Mutations in a minibinder designed against a Caballeronia DUF4087 protein

Target, a DUF4087 domain-containing protein from an unclassified Caballeronia (possibly one domain of it): MSSQTAASSASPVTDSDSAAAKRCGSIDKAGGVVLHDREGYWMIASAGGRPAEGYENMPKVGPVSSYCGCLTVEINRQAMRITKIVAGNVLPASSCEQDQSLK

Starting binder, 72 residues: SLKEKLEEKEYDKERKAFVKFLKSKKRRAGNKKGFNQFLRALIKYELKPTKNPAWNKFAKKLTKDILEIIKQ

Backbone model:
């Protein structure tokens, strides 16, 4: 087990510098925009707030309330928010329906 | 002012729609405890006060609604 080293210096919040990573799961678009992946829930767009940077890079899926897909994103883990969207693609609905980690 | 009243009306409309969305999502969540954690993060990080009074009123009302959702 890797020892948790005490922070020897400031623990910088580097969410703006975090490498984008691919996250896959259910994406809801009804009222707010939220990704539900194996780790949990990530806010993309809330009421009255600004959507994640790069929101225009999300798949163009038409007037559906939800879909299964992957997004390449930067996150703020503390805020449970997607801060930047680089790219995205749609997956078959069965990919999310058969994924036990999305339950 | 008229502009401020219209802005508040738009915020109320958005709040009601968003509350409906969050209620529906919690009802369907398999991990309600995890969804409540997400709701608490929403309050803490998305609904901070600003210099805009209409926003602050919206954020206060939405916070109250979300806390009620968490209780259910």

The site combined a strand surface, including target D28, V34, Y41, W42, M43 and M80, with small, mostly loop residues at target A30–G32 and S46–G48. Target Q78, A79 and R81 adjoined it. The starting binder met this surface with three helices. All structures and binding effects here, however plausible, were computed rather than measured.

Variant 1. G34→Q added a side chain in binder helix 2, where glycine had only grazed target Y41. Predicted affinity was higher, and this became the best design so far. Glutamine lay against Y41 and hydrogen-bonded to the backbone of target E39, probably helping by reaching a polar group that glycine could not.

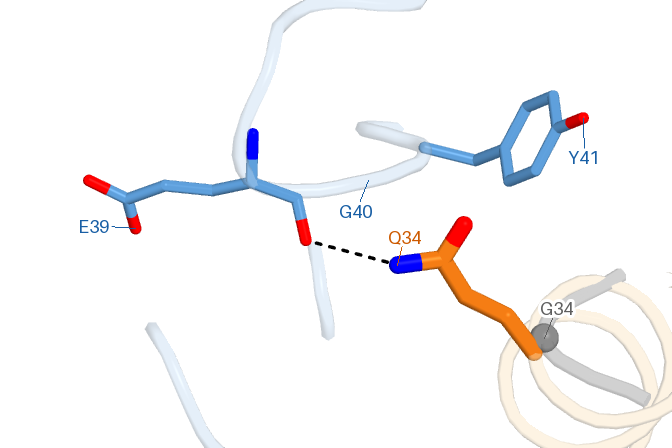
G34→Q near target E39, G40 and Y41, with the old side chain gray, the new one orange and target residues blue. In every panel, a dashed line is a polar contact in that particular model; the description keeps to bonds found in a majority of the models.

Variant 2. Q37→I replaced a helix 2 glutamine that only brushed target M80. Predicted affinity was essentially unchanged, and the mutation was not kept. Isoleucine hardly reached M80 either, so its hydrophobicity apparently went unused.

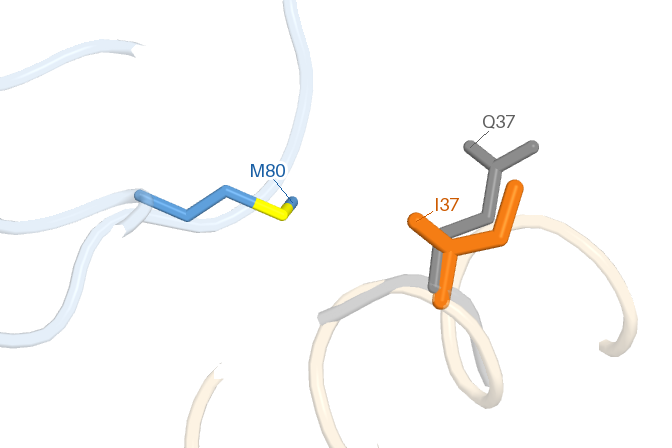
Q37→I beside target M80.

Variant 3. K25→R exchanged a helix 1 lysine that lay against target D28 and Y41 and formed a salt bridge with D28. The swap was predicted to make little difference and was dropped. Arginine retained the salt bridge and traded the packing for a hydrogen bond to target H36, suggesting that either positive residue served.

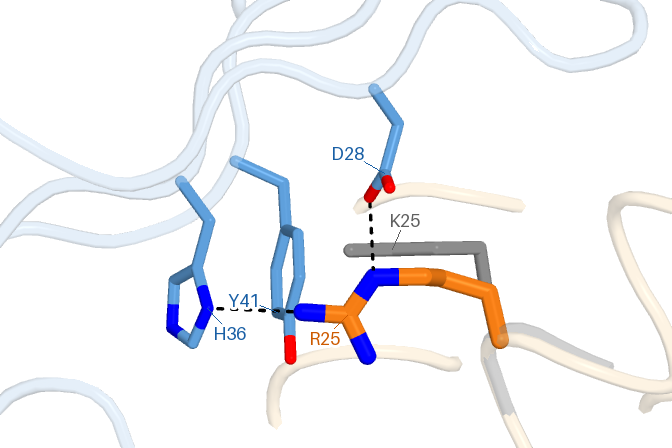
K25→R with target D28, H36 and Y41.

Variant 4. E14→G removed a helix 1 side chain that touched target A47 and hydrogen-bonded to the backbone of target G48. This was predicted to impair binding and was discarded. Glycine scarcely met A47, and binder F58 lost contact with G48. A looser hold on this loop was the likely cost, perhaps compounded by glycine's poor helix propensity.

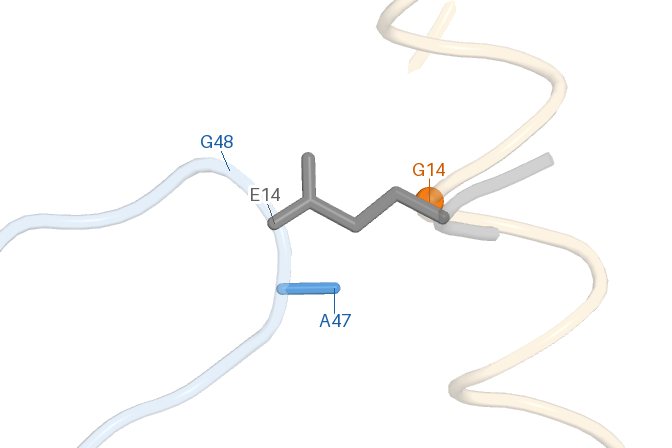
E14→G beside target A47 and G48.

Variant 5. F38→Y added a hydroxyl to the helix 2 ring seated among target V34, Y41, W42, M43 and M80. Predicted affinity was much lower, so phenylalanine stayed. The variant could not be placed reliably on the target, leaving no contacts to inspect. A hydroxyl may have been hard to accommodate in such nonpolar surroundings.

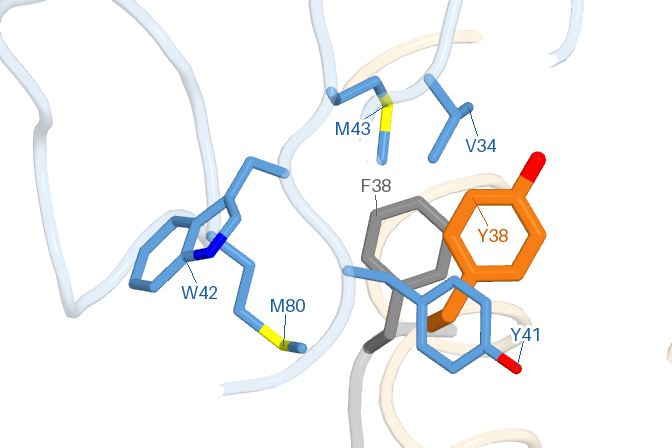
F38→Y among target V34, Y41, W42, M43 and M80.

Variant 6. F21→T, G30→D and E46→V came together. F21 had covered target D28, A30–G32 and V34, loop residue G30 had a backbone hydrogen bond with target K103, and E46 had a salt bridge with target R81. The set was predicted to impair binding severely and was rejected. T21 touched only D28 and the A30 backbone, to which it hydrogen-bonded. D30 and V46 still touched their partners, but without the hydrogen bond or salt bridge. Any of these losses could have contributed.

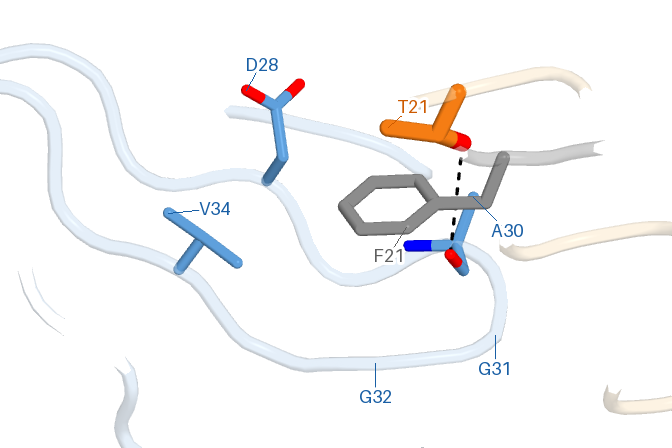
F21→T with target D28, A30, G31, G32 and V34.

Variant 7. F18→L, F38→Y and F58→Y altered a ring in each helix. F18 had touched target G32, S46 and A47, F38 the patch around target M43, and F58 target A47 and G48. Predicted affinity fell sharply, and none was retained. The binding position was uncertain. F38→Y had done comparable harm alone, so this revealed little about the other mutations.

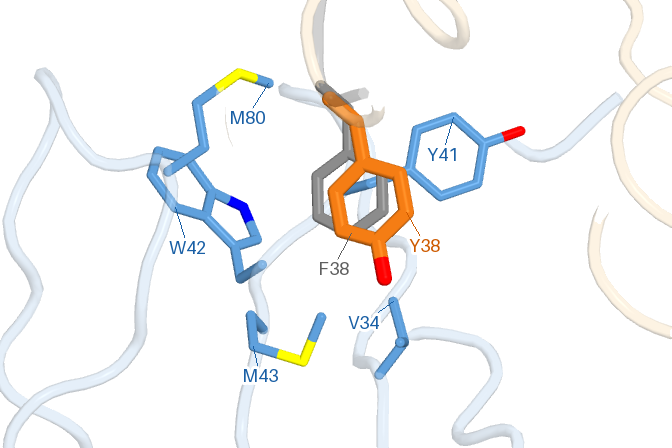
F38→Y with target V34, Y41, W42, M43 and M80.

Variant 8. E14→L, K25→H and E46→Y replaced charged residues that had bonded to the target's G48 backbone, D28 and R81, respectively. Much lower predicted affinity ruled the combination out. L14 touched target A47 but lacked the hydrogen bond, H25 hydrogen-bonded to D28, and Y46 lay against R81 while hydrogen-bonding to target S46. The new bonds apparently did not make up for the lost salt bridges and G48 bond, though no mutation could be singled out.

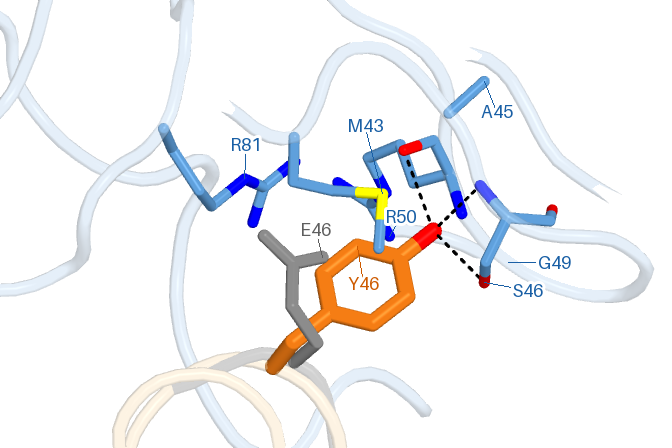
E46→Y near target M43, S46 and R81, with the old binder laid onto the new pose.

Variant 9. F35→L, Q37→F and F58→Y were combined. F35 had rested on target Y41, Q37 had skimmed target M80, and F58 had lain against target A47 and G48. Together they were predicted to improve binding, giving a new best design so far. L35 kept the Y41 contact, F37 settled against M80, and Y58 only grazed target G31 and A47. Binder L6 and Y11 gained contacts with the A47–G48 loop, while binder F18 moved off target S46 and A47. A ring reaching methionine where isoleucine had fallen short was one plausible benefit, but it was not tested alone.

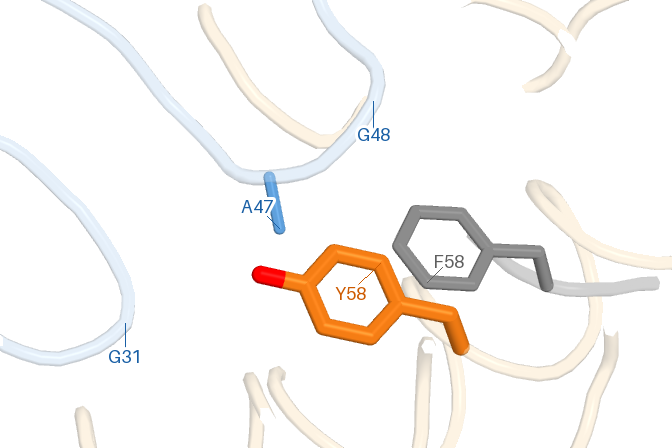
F58→Y near target G31, A47 and G48.

Variant 10. E4→F changed a residue in the binder's N-terminal loop that made only glancing contact with target G48. Predicted affinity held about level, so E4 remained. The ring met target G49, but this peripheral contact seemed to add little.

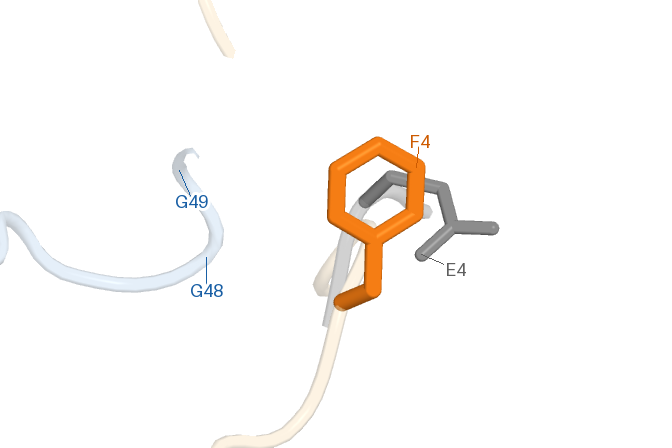
E4→F beside target G48 and G49.

Variant 11. G30→W put a bulky ring in the binder loop whose backbone hydrogen-bonded to target K103. Predicted affinity was far lower, and glycine was retained. The binder shifted, with W30 against target D28, V34 and Y41. Binder K26 and N31 formed new polar contacts, but the K103 bond vanished and binder L6 left target A47 and G48. Tryptophan probably forced a less favorable arrangement.

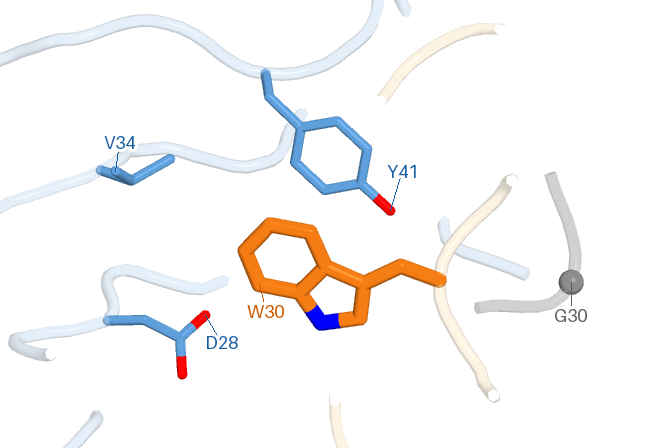
G30→W with target D28, V34 and Y41, the old binder laid onto the new pose.

Variant 12. F18→I, Q34→K and F38→V were made together. F18 had covered target G31, G32, V34 and M43, Q34 had hydrogen-bonded to the backbone of target R38 and E39, and F38 had touched target V34 and Y41–M43. The trio was predicted to impair binding greatly and was abandoned. No dependable placement emerged. Shrinking both rings may have hollowed out the interface, though the lysine's share was unknown.

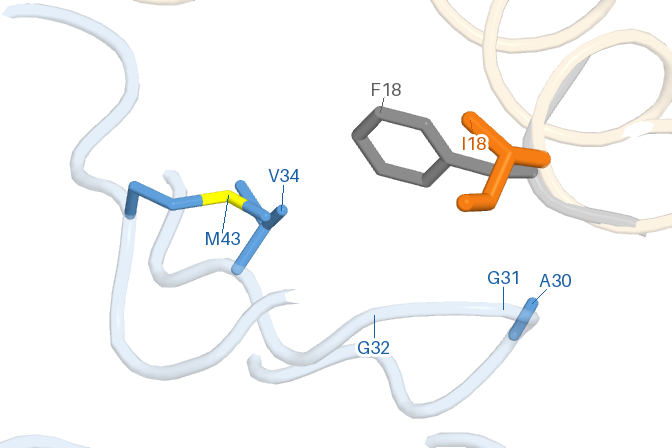
F18→I near target G31, G32, V34 and M43, with the variant laid onto the earlier design's pose.

Variant 13. L6→S and A29→Y, both in loops, accompanied F38→Y. L6 had touched target A47 and G48, A29 had brushed target Y41 and K103, and F38 had sat against target V34 and Y41–M43. Predicted affinity was lower, and the set was not adopted. S6 made no lasting contact, Y29 reached target H36, L102 and K103, and binder G30 lost its K103 bond. Y38 stayed against Y41–M43 but lost V34. Tyrosine could therefore be accommodated in this setting, although it may still have carried a cost.

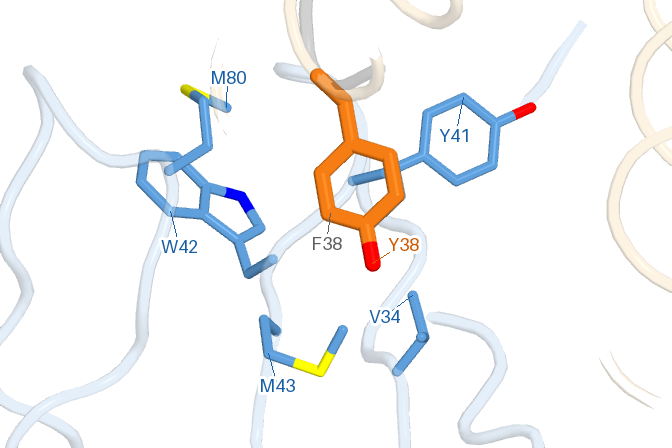
F38→Y shown with target V34, Y41, W42, M43 and M80.

Variant 14. L6→Y enlarged the loop residue resting on target A47 and G48. No appreciable change in binding was predicted, and leucine stayed. Tyrosine touched the same residues, apparently gaining nothing from its size.

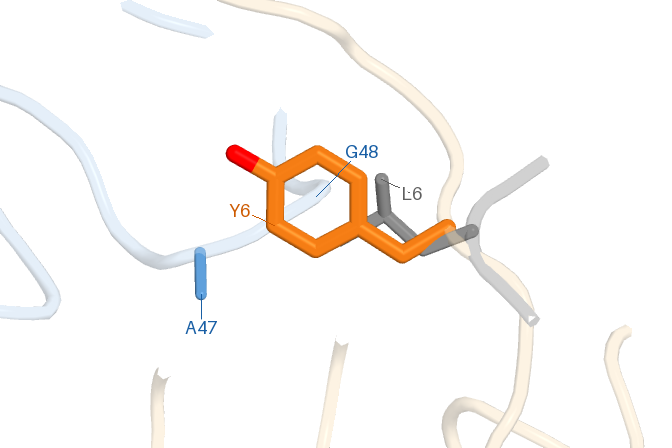
L6→Y beside target A47 and G48.

Variant 15. L6→K placed a charge at that same contact with target A47 and G48. Predicted affinity was about the same, and the mutation was left out. Lysine had no stable partner, while binder Y58 settled against A47. The L6 contact thus appeared dispensable.

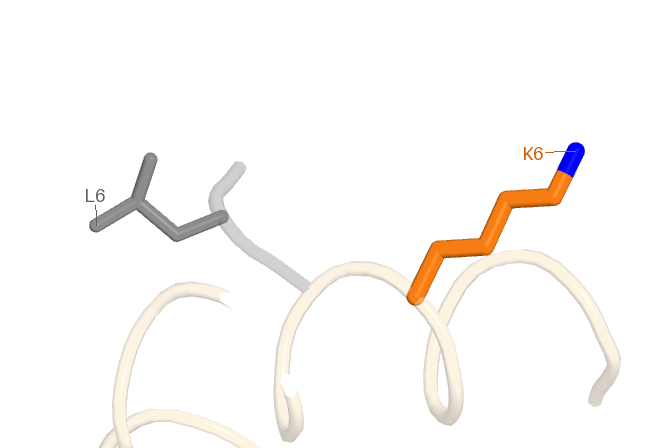
L6→K, with the old binder laid onto the new pose and no target residue close enough to draw.

Variant 16. L6→K was joined by F18→L and Y58→M. L6 had touched target A47 and G48, F18 had spanned target G31, G32, V34 and M43, and Y58 had skimmed G31 and A47. A steep drop in predicted affinity excluded this variant. K6 again lacked a partner, and M58 touched A47. L18 kept G31 and formed a backbone hydrogen bond with target A30, but lost G32, V34 and M43. Since L6→K alone was neutral, the lost ring at 18 was a likely cause, though Y58→M could have contributed.

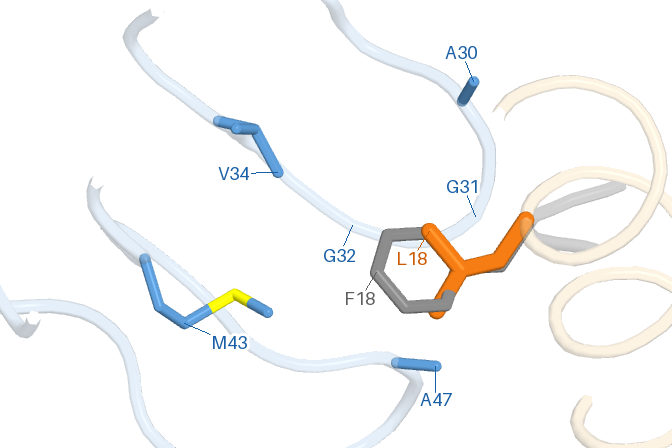
F18→L with target A30, G31, G32, V34, M43 and A47.

Variant 17. L2→T, F18→S and F21→H made hydrophobic positions more polar. L2 had touched target P51, F18 target G31, G32, V34 and M43, and F21 target D28, A30 and V34. Binding was predicted to be heavily impaired, and the mutations were discarded. T2 and S18 had no persistent contacts. H21 hydrogen-bonded to D28 and the A30 backbone but left V34. Those bonds probably could not replace the lost nonpolar cover.

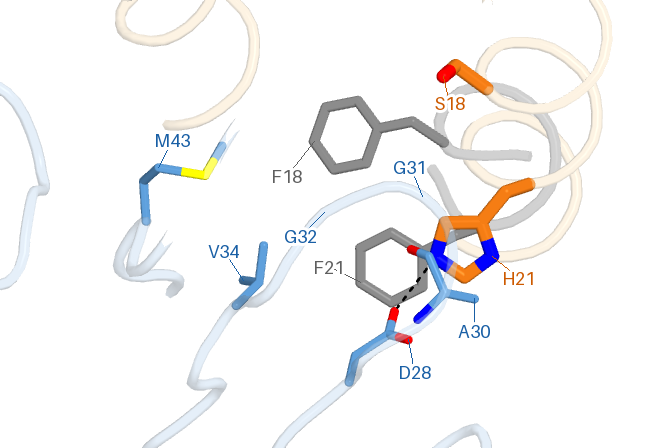
F21→H and F18→S near target D28, A30, G31, G32, V34 and M43.

The best design overall was variant 9, carrying G34→Q, F35→L, Q37→F and F58→Y. Its predicted affinity was much higher than the starting binder's, and its interface was modelled with confidence.

Final binder: SLKEKLEEKEYDKERKAFVKFLKSKKRRAGNKKQLNFFLRALIKYELKPTKNPAWNKYAKKLTKDILEIIKQ

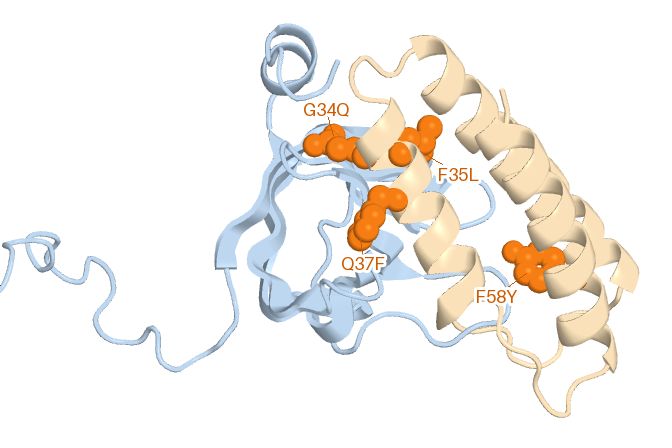
The final complex, with the target pale blue, the binder pale orange and side chains that differ from the start as orange spheres.

The predictions favored a binder that covered the target's nonpolar patch with phenylalanines: F38 against target V34 and Y41–M43, F18 across target G31, G32, V34 and M43, and F21 over target A30 and V34. Only position 38 was tested alone, but every variant altering any of these fared worse. Binder L35, F37, A41, L42 and Y45, which were never changed singly from these identities, extended the cover across target Y41, M43, A79 and M80.

Around that patch, the predictions favored glutamine at binder 34 to reach the target backbone near E39, and glutamate over glycine at 14. Lysine or arginine suited 25, and glutamate at 46 paired with target R81, although its value was not isolated. Binder positions 4 and 6 tolerated quite different side chains. The changes to avoid were a hydroxyl on the ring at 38, bulk in place of G30 and, on the evidence of combined mutations, smaller or polar residues at 18 and 21.